Scientist: The target is the molybdopterin synthase sulfur carrier subunit from Synechococcus elongatus.

Target sequence: MTTTITLICFGGLAALSPEGQPMPLELDLPATAADLKVAIARACDLMPDSALAQLLQKSAIGSETRIYIDSDLIPASLSHLALLPPVSGG

Starting binder: PSLEEEAEMVIEFAKELIRLAEKRGLYDSAQNFKDLINYIRMDVPNLRFFIKILRILREQLIEQIRKQDQ

Colleague: All structures and binding effects discussed here are predicted rather than measured.

Scientist: Binder loop residue N46 rests against target H80. What does N46->S do?

Colleague: Predicted binding is unchanged. Serine makes no lasting contact, but binder P45 now meets H80, which may compensate. The starting binder remains the working design.

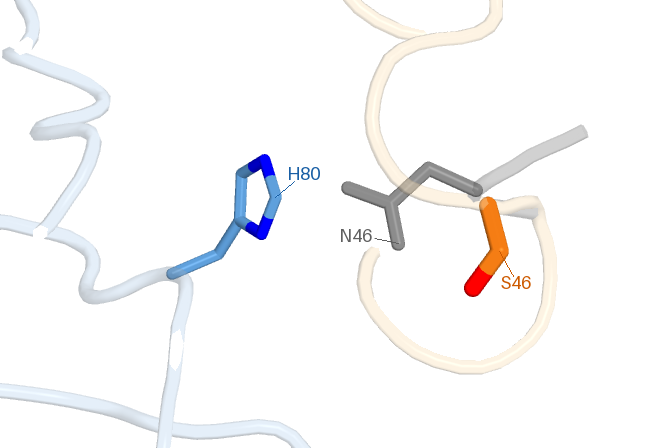
N46->S beside target H80, with the old side chain gray, the new one orange and target residues blue. In every panel, a dashed line is a polar contact in that particular model; some don't hold up in repeat predictions, and the text doesn't count them.

Scientist: What about D28->R, in binder helix 2? The aspartate grazes target V87 and S88.

Colleague: This mutant underperforms in silico and is set aside. Arginine reaches the target's terminal G90, but a glycine probably offers too little surface to reward a long, charged side chain.

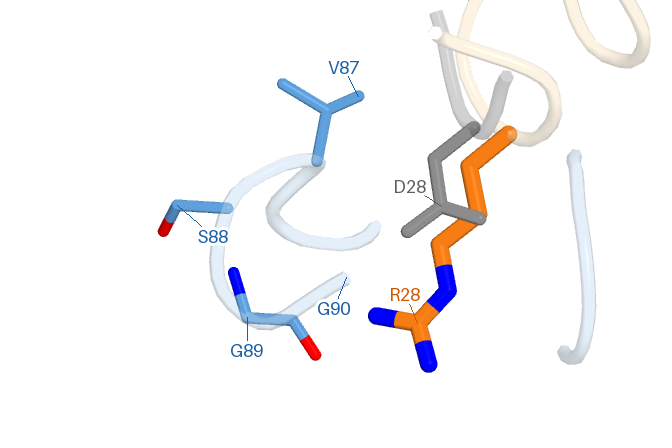
D28->R with target V87, S88, G89 and G90.

Scientist: In binder helix 3, I56 lies against target I67, and Q60 brushes target V87. How does I56->L with Q60->I fare?

Colleague: Predicted binding is greatly reduced. L56 still meets I67 and I60 settles against V87, but binder I53 loses target G62. Leucine's different branching may disturb neighboring packing, though either replacement could be responsible.

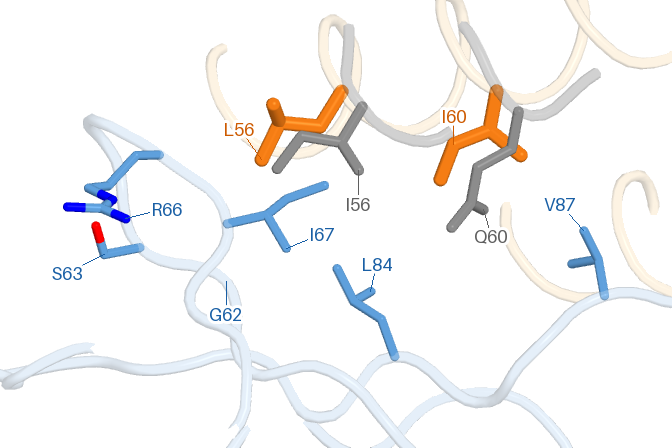
I56->L and Q60->I near target G62, I67 and V87.

Scientist: Binder N32, in helix 2, contacts target F10, while R48, in helix 3, skims target E64. What happens with N32->R and R48->M?

Colleague: The pair is predicted to be strongly deleterious. The binder cannot be placed reliably, so there are no contacts to explain why.

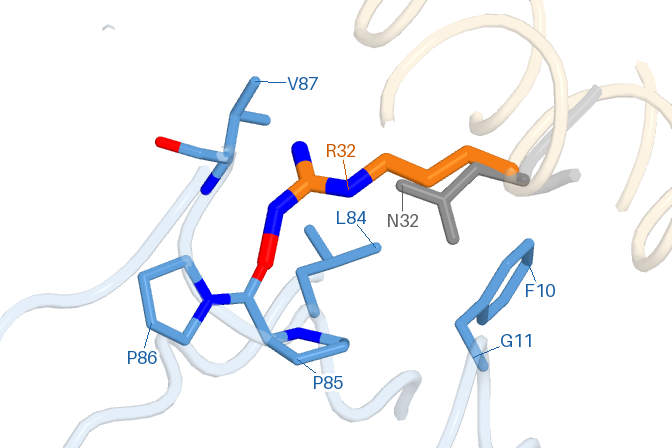
N32->R near target F10, G11, P85 and V87.

Scientist: And R48->L alone, at that same binder position beside target E64?

Colleague: Predicted binding is reduced. Leucine finds no stable partner. Arginine's positive charge may help near the glutamate even with little direct contact.

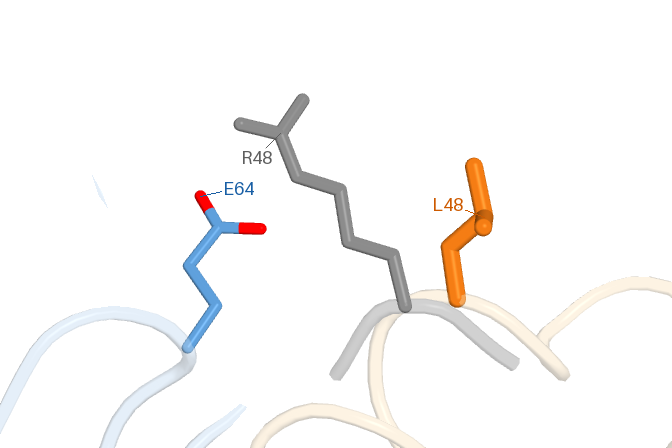
R48->L beside target E64.

Scientist: Binder L57, in helix 3, lightly touches target F10 and L84. What does L57->V give?

Colleague: A mutant less likely to bind, by the model. Valine retains only a faint touch on L84. Binder L26 gains contact with target G89, and binder D28 hydrogen-bonds to the backbone of target S88, but these apparently do not offset the shorter side chain.

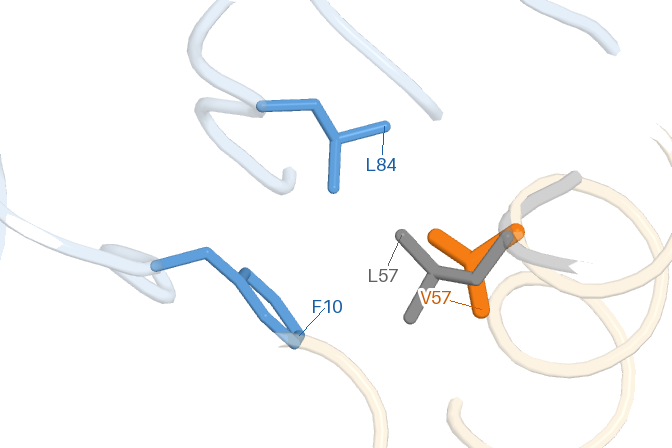
L57->V with target F10 and L84.

Scientist: What about D28->L, replacing the helix 2 aspartate that grazes target V87 and S88?

Colleague: Predicted binding is improved, and this becomes the working design. Leucine nestles against V87. That valine in the target's tail probably suits a nonpolar partner better than charged aspartate or arginine.

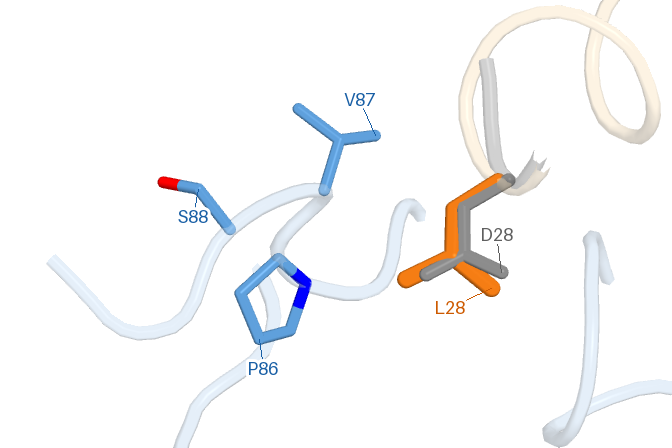
D28->L with target P86, V87 and S88.

Scientist: Binder K52, in helix 3, lies along target E64 and T65 and hydrogen-bonds to the T65 backbone. How does K52->L compare?

Colleague: It underperforms by a wide margin in silico. Leucine keeps E64 but loses T65. Its side chain cannot donate a hydrogen bond or complement the nearby negative charge, which likely explains the cost.

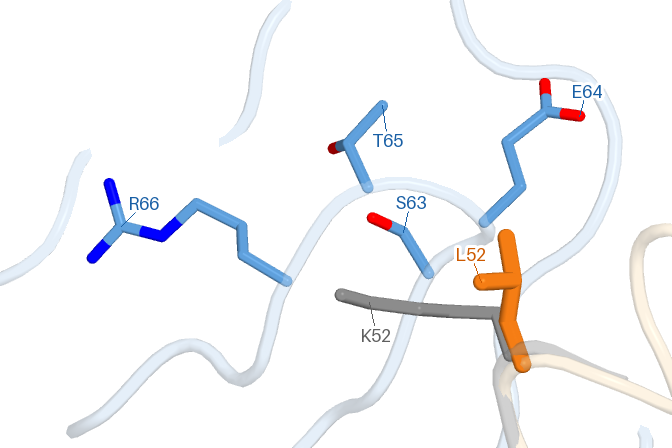
K52->L with target S63, E64, T65 and R66.

Scientist: In binder helix 3, F49 touches target I8, S63, E64, H80, L81 and A82, and I56 touches target I67. What of F49->A with I56->Y?

Colleague: By the model, this mutant is far less likely to bind, and no dependable arrangement emerges. Removing such a well-surrounded ring could leave a cavity, but crowding by tyrosine might also contribute.

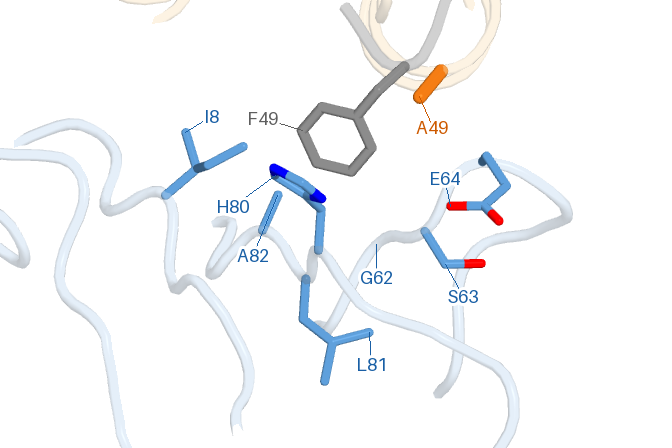
F49->A near target I8, S63, E64, H80 and A82.

Scientist: Binder I53, also in helix 3, sits against target F10, G62 and A82. Suppose I53->V accompanies I56->M, opposite target I67?

Colleague: Predicted binding is sharply reduced. Valine loses G62, while methionine spreads across target G62, R66, I67 and L84. Binder R48 gains a salt bridge to target E64 and binder F50 meets target I8, but binder L28 loses target V87. The binder may shift into a poorer fit despite the added contacts.

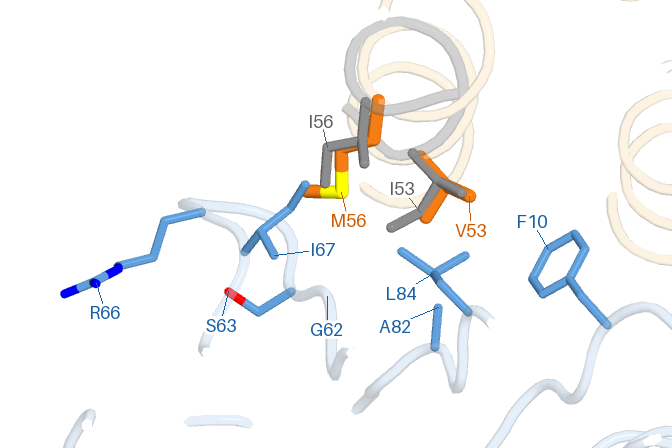
I53->V and I56->M near target F10, G62, I67 and A82.

Scientist: Binder F13, in helix 1, has no consistent target contact, and S29, in helix 2, just reaches target V87. What do F13->Y and S29->T do?

Colleague: Together they are predicted to be deleterious. Tyrosine still lacks a partner and threonine only brushes V87, so the contacts leave this unexplained.

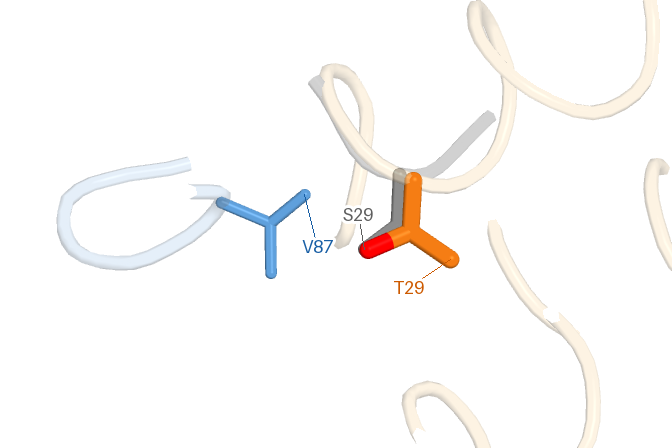
S29->T beside target V87.

Scientist: Binder L36, in helix 2, leans on target F10. How about L36->Y?

Colleague: Predicted binding is greatly reduced, and the binder's placement becomes uncertain. The space beside F10 may be too tight for a larger ring with a polar hydroxyl.

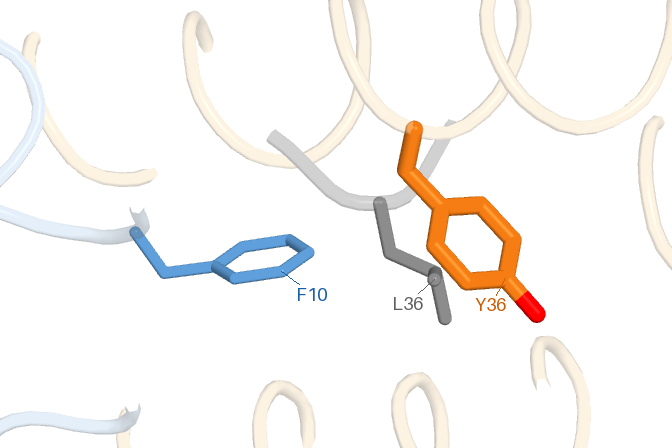
L36->Y beside target F10.

Scientist: Take S29->W with K67->A. Binder S29 skims target V87, while K67, in helix 3, has no regular target partner.

Colleague: That mutant markedly underperforms in silico, with no trustworthy bound structure. Tryptophan might crowd the target's tail, but its effect cannot be separated from the lysine's removal.

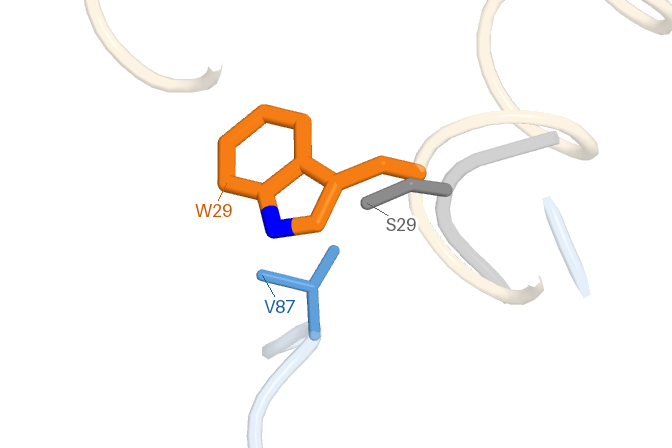
S29->W beside target V87.

Scientist: What does I56->R do alone, where binder helix 3 meets target I67?

Colleague: It is predicted to be strongly deleterious, although arginine still touches I67. Charge probably suits this nonpolar contact poorly. The earlier paired replacements here are also consistent with a preference for isoleucine's shape.

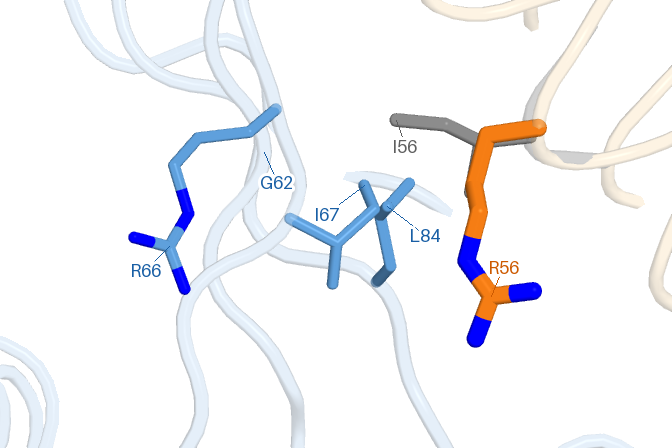
I56->R with target G62, R66, I67 and L84.

Scientist: And N32->Y with K52->A? Binder N32 contacts target F10, and binder K52 engages target E64 and T65.

Colleague: Predicted binding is reduced. Tyrosine covers target F10, G11, P85 and V87 and hydrogen-bonds to the P85 backbone, while binder F50 gains target I8. However, alanine keeps only E64, and binder Y39 loses both F10 and its hydrogen bond to the backbone of target G20. Those losses may outweigh the gains.

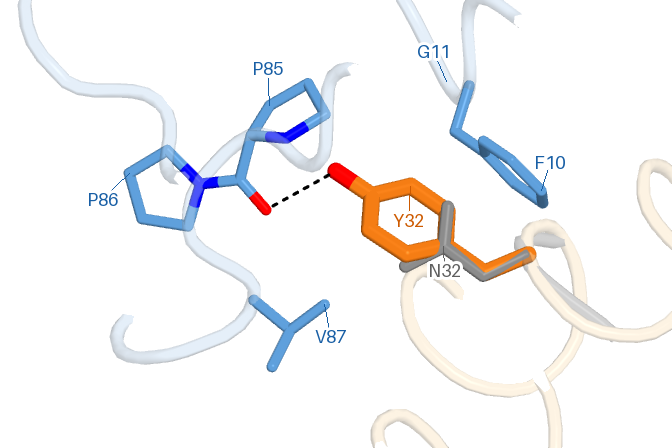
N32->Y near target F10, G11, P85 and V87.

Scientist: Binder Y39, in helix 2, contacts target I8, C9, F10 and P22 and hydrogen-bonds to the C9 and G20 backbones. Binder loop residue D43 grazes target H80. What follows from Y39->Q with D43->A?

Colleague: The mutant is much less likely to bind, by the model. Glutamine retains only I8 and the G20 bond, and alanine makes no persistent contact. Losing the broad aromatic surface is a plausible cause, though D43->A may share responsibility.

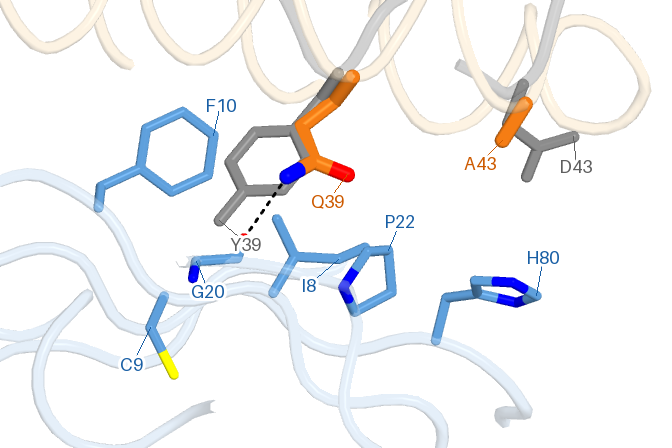
Y39->Q and D43->A with target I8, C9, F10, G20, P22 and H80.

Scientist: How does S29->L fare, given that binder serine's light touch on target V87?

Colleague: It is predicted to be neutral and is not carried forward. Leucine presses against V87, but binder Q64 loses its contact and backbone hydrogen bond there, suggesting an even trade.

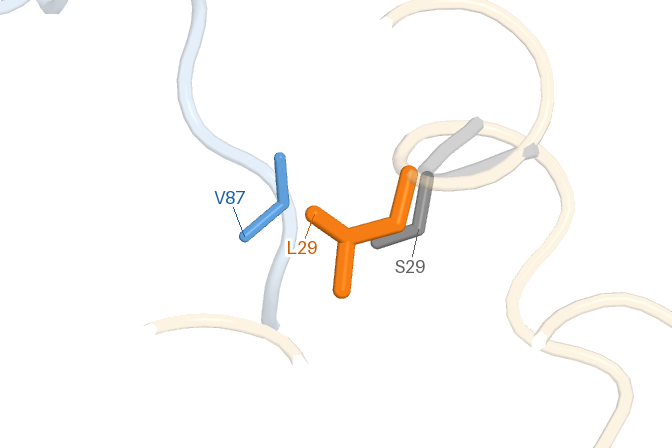
S29->L beside target V87.

Scientist: What about N46->S with F50->H? Binder N46 rests on target H80, and F50, in helix 3, brushes target I8.

Colleague: This mutant outperforms the working design in silico and takes its place. Serine hydrogen-bonds to H80, histidine still only brushes I8, and binder Y39 loses its bond to target G20. N46->S alone was neutral in the starting binder, so histidine may help position the serine, but no mutant isolates F50->H.

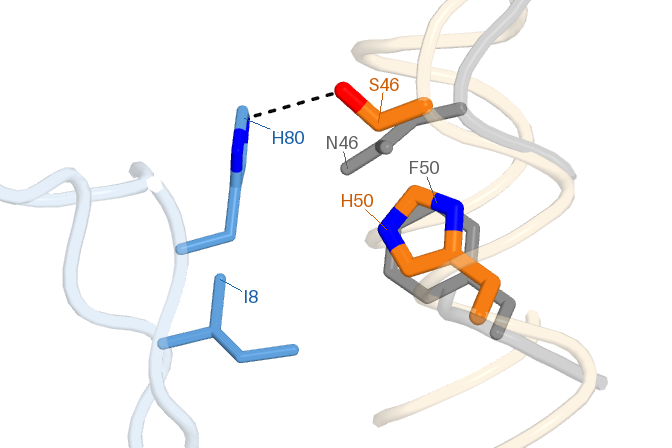
N46->S and F50->H with target I8 and H80.

Scientist: Binder loop residue D43 sits at the edge of target H80. What does D43->E do?

Colleague: Predicted binding is greatly reduced, with no reliable placement of the binder. The charge is the same, so the extra length may be at fault, though no contacts confirm it.

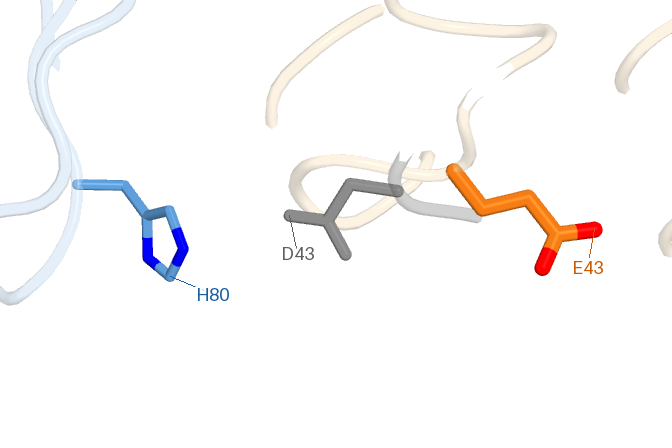
D43->E beside target H80.

Scientist: Which design ranks highest overall?

Colleague: The working design carrying D28->L, N46->S and F50->H. It far outperforms the starting binder in silico, and its interface is confidently predicted.

Its sequence: PSLEEEAEMVIEFAKELIRLAEKRGLYLSAQNFKDLINYIRMDVPSLRFHIKILRILREQLIEQIRKQDQ

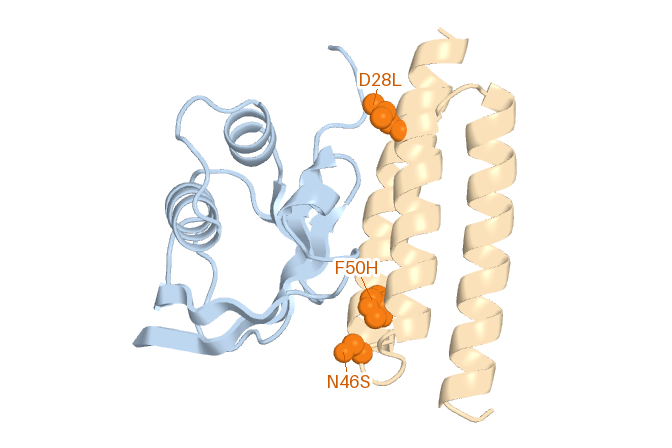
The final complex, with the target pale blue, the binder pale orange and side chains that differ from the start as orange spheres.

Scientist: So what does this target want from a binder?

Colleague: The predictions favor a closely fitted, largely nonpolar face on binder helices 2 and 3. On helix 2, N32, D35, L36 and aromatic Y39 gather around target F10, with D35 and Y39 hydrogen-bonding to the backbones of target G11 and C9. On helix 3, the F49 ring spans the target's strands around I8 and A82, I53 meets target F10 and G62, and I56 meets target I67.

Around that core, they favor leucine at binder position 28 and glutamine at 64 against target V87, positive side chains at 48 and 52 near target E64, and serine at 46, facing target H80, paired with histidine at 50.

They argue against arginine at binder positions 28 or 56, tyrosine at 36, shortening L57 and lengthening D43. Mutants that remove the Y39 or F49 ring also fare poorly, though each carries a second replacement. Added contacts alone do not ensure better predicted binding, especially when existing ones are lost in exchange.